The target is a bacterial DUF2384 domain-containing protein.

Target sequence: MSIQARVARGDLRAYEDSVRLTPPELVERLRDLLGAKLVAYLGSVQETRAVRQWADAADRRTPSTEVLNRLRMAYRIAALLRGKDSAAVVQAWFQGMNPRLDDLAPARLLREGDLEQVGAAILAAARAFAAAG

Starting minibinder, the first reference: MTEKELREAIKKLAKRLSKEYIKQYPDKRPREIVALIVKKINEEYWDFFQFEPDQEYIREFIKEAQ

Predicted structure:
Amino acid sequence: MSIQARVARGDLRAYEDSVRLTPPELVERLRDLLGAKLVAYLGSVQETRAVRQWADAADRRTPSTEVLNRLRMAYRIAALLRGKDSAAVVQAWFQGMNPRLDDLAPARLLREGDLEQVGAAILAAARAFAAAG
Amino acid sequence: MTEKELREAIKKLAKRLSKEYIKQYPDKRPREIVALIVKKINEEYWDFFQFEPDQEYIREFIKEAQ
């Protein structure tokens, strides 16, 4: 099986998980992968308290649909990359300027971009990073 | 501090840490050393969202120092 096929299977598994998780479960796992501060940035909130509240299944506060879709994409990418790299490496990938993304950080492009327009490019950059090992 | 000055300060810190961490962690992959540098940059410059670390710049310095 080629490296590209293994990355594609990892992406499919991460995608399936991202759509299966409830919003509190998604946020909890994403926080474990990326840390609360980066999740707060992606969620367009200024305080990590909001992330804690989203992760609490007993709390009625939930991200907007737009934010939730963004966090699902971030989880898909983070889980894919976490299969071969440490959480610290995955977190750095999200934060660093990326030449495949016009020198924008993936986290910034996710937060500020139109997901339907930029999502495929971000995922392709993530798959390229996973493949380069 | 201006955005330009912040970016230059971050590049200077990244270059210094690259040299230090390459010696300290000879068995780590470049991406793992980059991760340590980014973590330190975030600790030194609390508002990382104003100014993202340049991963290609950091990797270039790591390769040059090896």

All structures and outcomes here come from computation, and none from laboratory measurement.

## Variant 1

Binder R31 forms a salt bridge with target D85, lies against V89, F129 and G133, and hydrogen-bonds to the F129 backbone. Binder N42 hydrogen-bonds to target Q95. What does R31→N/N42→H do?

It is predicted to be severely damaging, and no reliable complex emerges. Asparagine lacks arginine's reach and charge, a plausible cause, though the histidine may contribute.

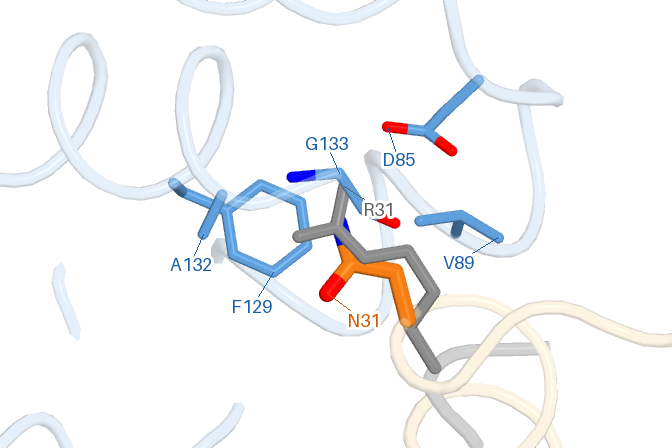
R31→N beside target D85, V89 and F129, with the old side chain gray, the new one orange and target residues blue. Dashes in these pictures mark polar contacts in a single prediction; a bond that most other predictions lack is treated as absent in the text.

## Variant 2

Binder A35 rests against target A88 and V89, while binder E52 and P53 graze the target around Q95. How does A35→L/E52→W/P53→L fare?

The predicted loss is large, and the binder's placement becomes uncertain. Leucine may crowd the close helix contact that alanine allows, but the loop edits could also be responsible.

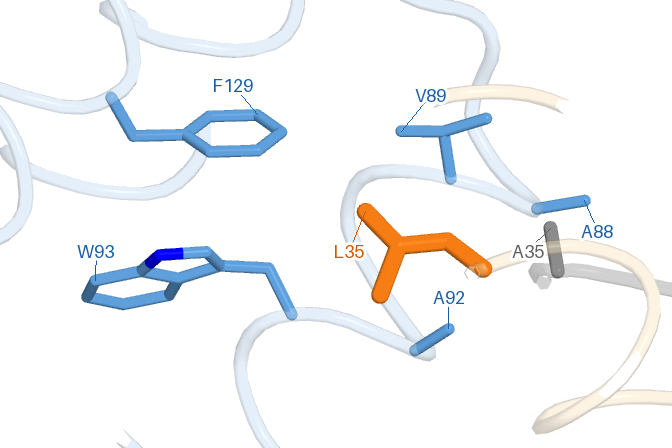
A35→L near target A88, V89 and A92.

## Variant 3

Binder K28 has no lasting contact, D54 touches target M97, and binder Q55 meets target G96 and hydrogen-bonds to the A92 backbone. What follows from K28→L/D54→M/Q55→E?

Predicted affinity decreases. Neither L28 nor M54 engages the target, and E55 stays against G96 without the hydrogen bond. Glutamate cannot donate to a backbone carbonyl as glutamine can, which may explain part of the loss.

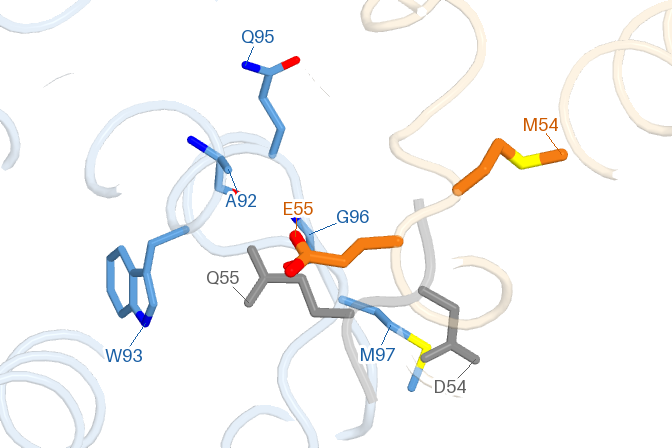
Q55→E and D54→M near target A92, G96 and M97.

## Variant 4

On the binder's second helix, K40 has no regular target partner, while N42 hydrogen-bonds to target Q95. What is the effect of K40→F/N42→D?

The pair is expected to reduce affinity sharply. F40 finds no partner, D42 trades target Q95 for a salt bridge with K37, and binder R7 comes near the like-charged target R108. The new bridge apparently fails to offset the other changes.

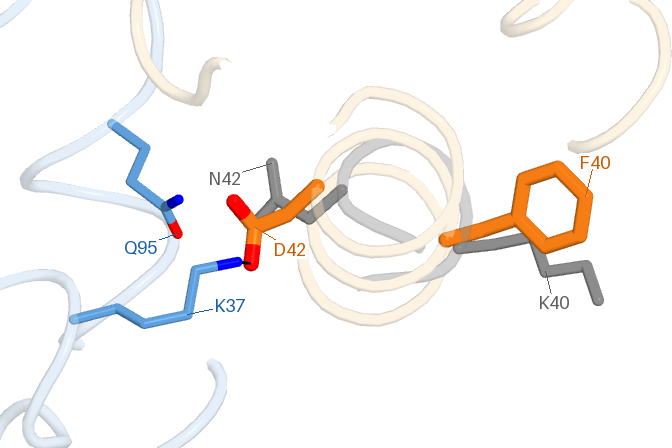
N42→D and K40→F with target K37 and Q95.

## Variant 5

Binder A35 sits against target A88 and V89, and binder D54 against target M97. What happens with A35→M/D54→W?

Predicted affinity falls steeply, leaving no dependable bound structure. Both edits add bulk at existing contacts, so crowding at either site is possible.

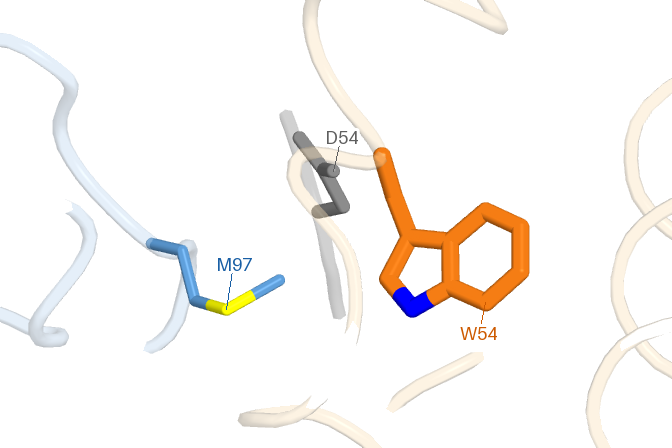
D54→W beside target M97.

## Variant 6

Binder E32 brushes target V89, binder A35 meets A88 and V89, and binder Q55 contacts A92 and G96. How does E32→F/A35→F/Q55→N compare with the reference?

It brings a large predicted loss, and the binder cannot be placed with confidence. A ring may not fit at position 35, and the shorter N55 may miss the target backbone; neither effect is isolated.

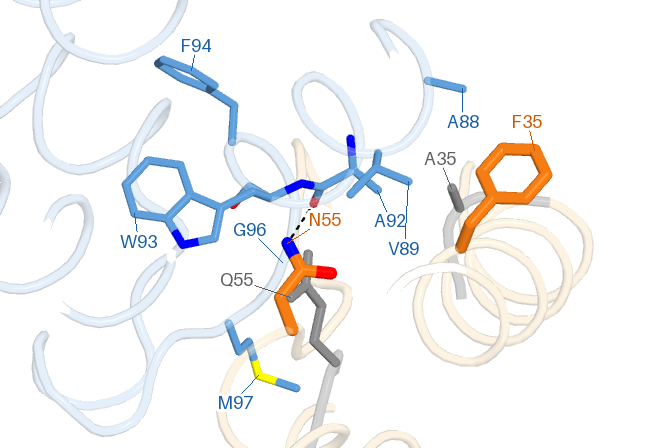
Q55→N and A35→F near target A88, V89, A92 and G96.

## Variant 7

Binder F49 lies against target L38 and Y41. Binder P53 skims target Q95, G96 and M97, and binder E56 skims P99. What comes of F49→G/P53→L/E56→Q?

The combination is predicted to be advantageous and becomes the reference. G49 and Q56 make no steady contact, but L53 leans on target Q95 and forms backbone-to-backbone hydrogen bonds with Q95 and M97. Binder E52 gains contacts with target M97 and the A105 backbone. Glycine's flexibility may help the loop settle, although no edit can be credited alone.

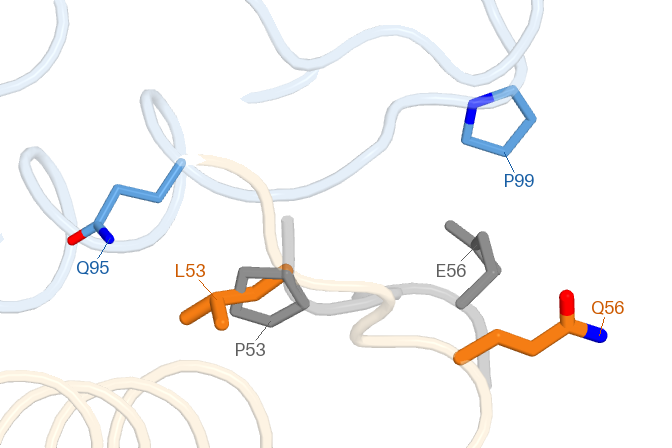
P53→L and E56→Q with target Q95 and P99.

## Variant 8

Binder Q50 only grazes target Q95, while binder Q55 touches G96 and hydrogen-bonds to the A92 backbone. What does Q50→F/Q55→Y do?

Predicted affinity increases, and both edits join the reference. F50 nestles among target L38, Y41, Q95 and A107. Y55 covers target A92 and G96 without the old hydrogen bond, and binder Q56 reaches target P99. The rings probably bury more surface, with F50 reclaiming the patch that binder F49 once covered.

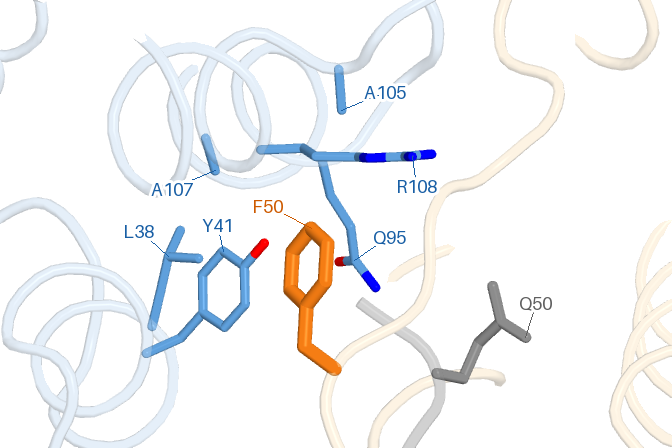
Q50→F among target L38, Y41, Q95 and A107.

## Variant 9

Binder F51 hydrogen-bonds to target Q95 through its own backbone, and binder Y57 has no persistent target contact. How does F51→R/Y57→L fare?

The pair is expected to enhance affinity and is carried into the reference. R51 keeps the backbone bond, and L57 stays off the target. These contacts do not explain the gain.

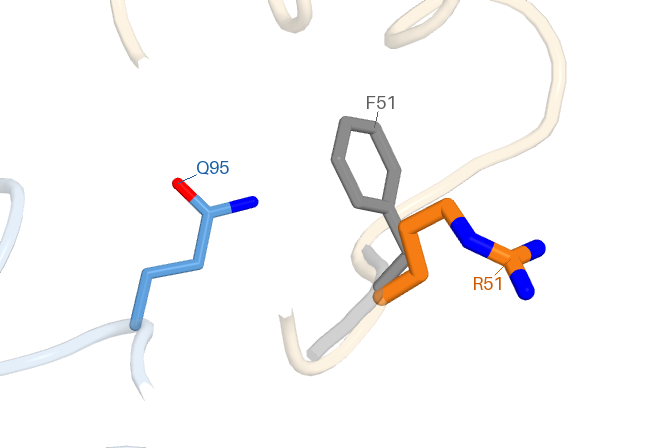
F51→R beside target Q95.

## Variant 10

Binder N42 hydrogen-bonds to target Q95, and binder L53 pairs with the backbone of Q95 and M97. What follows from N42→E/L53→P?

The edits are predicted to be tolerated, and the reference stands. E42 keeps the Q95 bond, perhaps because glutamate reaches farther than aspartate. Binder P53 retains its bond to target M97, but it and binder R51 lose theirs to Q95. New contacts, including a hydrogen bond from binder K39 to target Q91, may compensate.

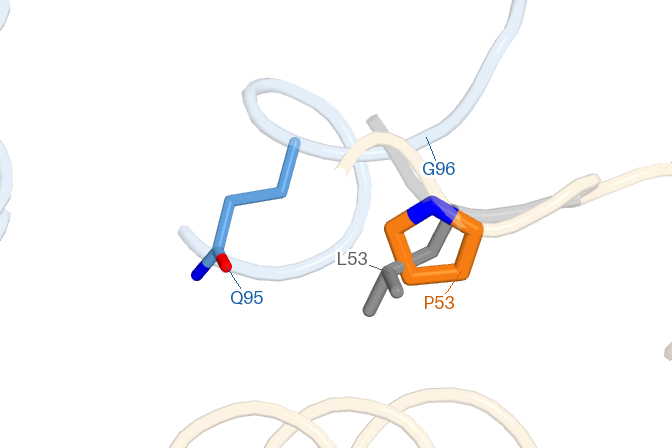
L53→P near target Q95 and G96.

## Variant 11

Binder W46 rests on target K37 and L38, and the backbone of binder R51 bonds to target Q95. What is the effect of W46→S/R51→N?

Predicted affinity is about level, so the reference is kept. S46 exchanges the packing for a backbone hydrogen bond to target K37, and N51 preserves the Q95 bond. Neither replaced side chain appears essential.

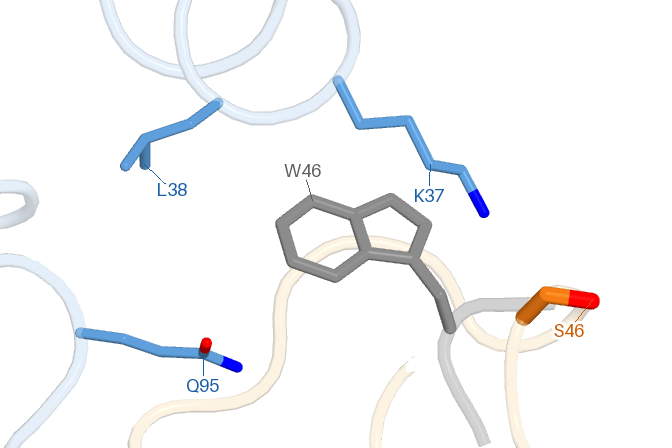
W46→S near target K37, L38 and Q95.

## Variant 12

Binder R31 pairs with target D85 and lies along V89, F129 and G133, while binder Q56 touches target P99. What happens with R31→H/Q56→V?

Little change is predicted, and the reference stays. H31 hydrogen-bonds to D85 and touches V89, V56 keeps the P99 contact, and binder E32 sits near the like-charged D85. A polar link to D85 may suffice without a salt bridge.

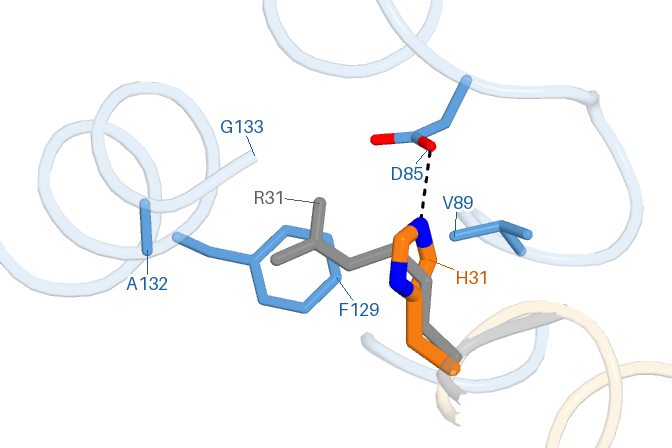
R31→H beside target D85, V89 and F129.

## Variant 13

Binder R31 forms a salt bridge with target D85. Binder E52 forms another with target R108, touches M97 and A105, and bonds to the A105 backbone. What does R31→N/E52→F do?

It is predicted to be highly damaging, with no trustworthy complex to inspect. Removing both salt bridges is a likely cause, and asparagine may be too short to substitute as histidine does.

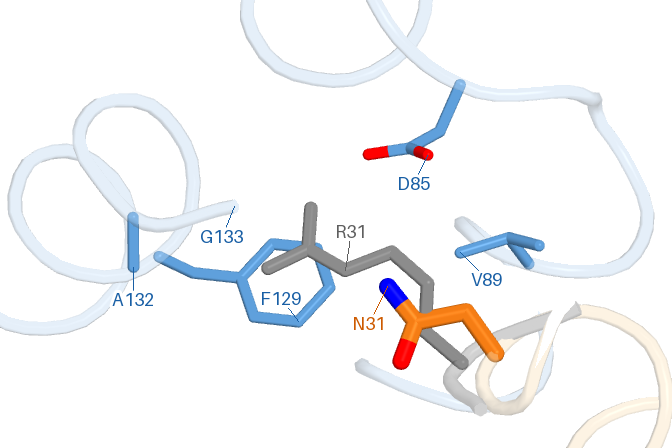
R31→N near target D85, V89 and F129.

## Variant 14

Binder F50 contacts target L38, Y41, Q95 and A107, and binder L53 bonds to the backbone of Q95 and M97. How does F50→I/L53→P compare?

The result is a predicted loss. I50 reaches only Y41 and Q95, P53 keeps the M97 bond, and binder W46 and E52 shed contacts. Since proline is tolerated in variant 10, the likelier cause is isoleucine covering less of the patch than the ring does.

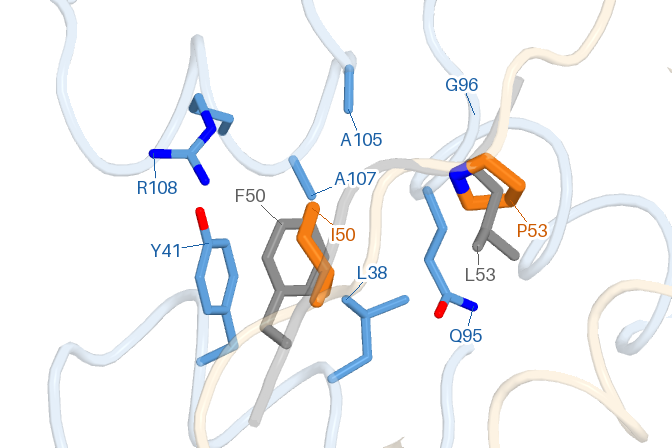
F50→I and L53→P near target L38, Y41, Q95 and A107.

## Variant 15

Binder V34 just reaches target A92, while binder L53 lies along target Q95 and M97. What comes of V34→I/L53→P?

The pair is predicted to be tolerated, without displacing the reference. I34 makes no lasting contact, and P53 still touches Q95 and bonds to M97. Binder E52 and Q56 lose contacts, while binder W46 gains one with target Q95. Leucine at 53 thus seems dispensable.

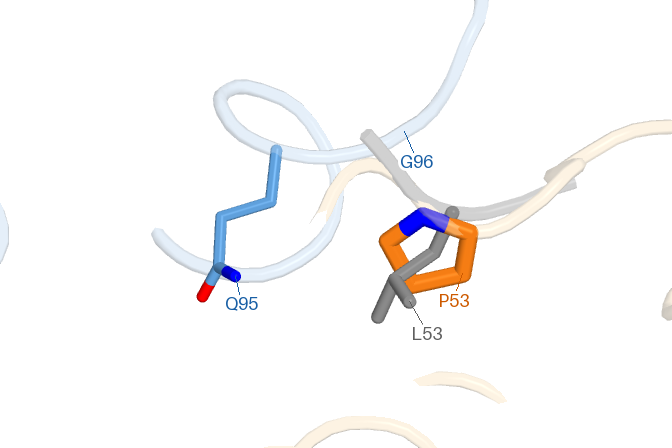
L53→P beside target Q95 and G96.

## Variant 16

Binder R31 has polar links to target D85 and the F129 backbone, and binder Q56 rests on target P99. What follows from R31→F/Q56→L?

Predicted affinity decreases. F31 lies against target V89, A92 and F129 but offers D85 no partner. L56 leaves P99, and binder R29 loses its bond to target G133. Comparison with histidine suggests that packing alone is insufficient at 31, though L56 may share the blame.

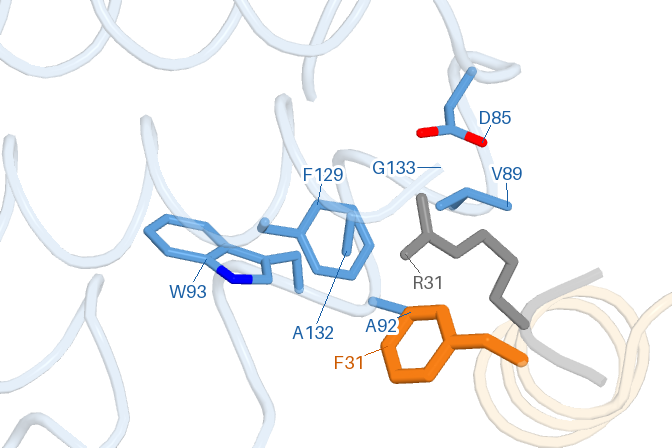
R31→F among target D85, V89, A92 and F129.

## Variant 17

Binder A35 meets target A88 and V89, binder E52 engages M97, A105 and R108, and binder Q56 touches P99. How does A35→M/E52→Y/Q56→L fare?

The edits are expected to reduce affinity greatly, and no convincing bound arrangement is found. Crowding at 35 and loss of the salt bridge to target R108 are both plausible causes.

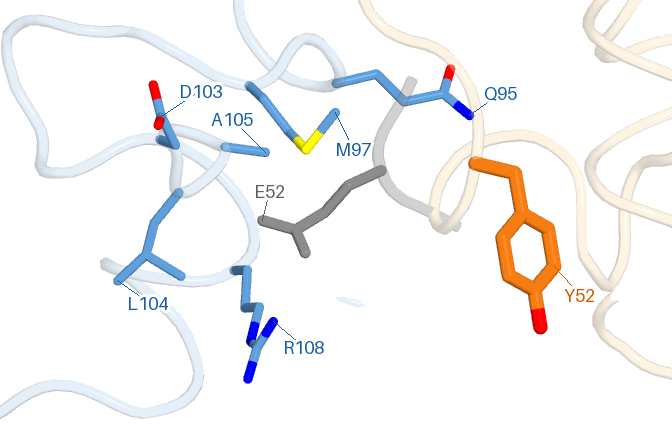
E52→Y, laid onto the earlier design's pose, near target M97, A105 and R108.

## What the predictions favor

The best design is variant 9, which carries F49→G/Q50→F/F51→R/P53→L/Q55→Y/E56→Q/Y57→L. It has a confidently modelled interface and a large predicted gain over the start.

Final sequence: MTEKELREAIKKLAKRLSKEYIKQYPDKRPREIVALIVKKINEEYWDFGFRELDYQLIREFIKEAQ

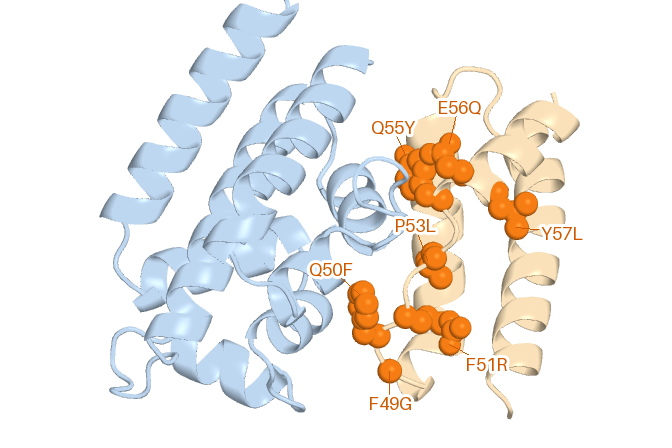
The final complex, with the target pale blue, the binder pale orange and side chains that differ from the start as orange spheres.

Around the binder's second helix, the predictions favor polar partners for target D85: R29, and arginine or histidine at 31. They also favor a small residue at 35, against target A88 and V89, and an asparagine or glutamate at 42 that hydrogen-bonds to target Q95.

In the following loop and helix, the favored combination has glycine at 49, an aromatic ring at 50 for target L38 and Y41, glutamate at 52 for target R108, and tyrosine at 55 over target A92 and G96. Binder positions 51 and 53 hydrogen-bond through their backbones and accept more than one side chain.

The predictions argue against bulk at binder positions 35 and 54, aromatics at 52, asparagine or phenylalanine at 31, aspartate or histidine at 42, and isoleucine at 50. Each of these appears only alongside other edits, so its individual effect remains an inference.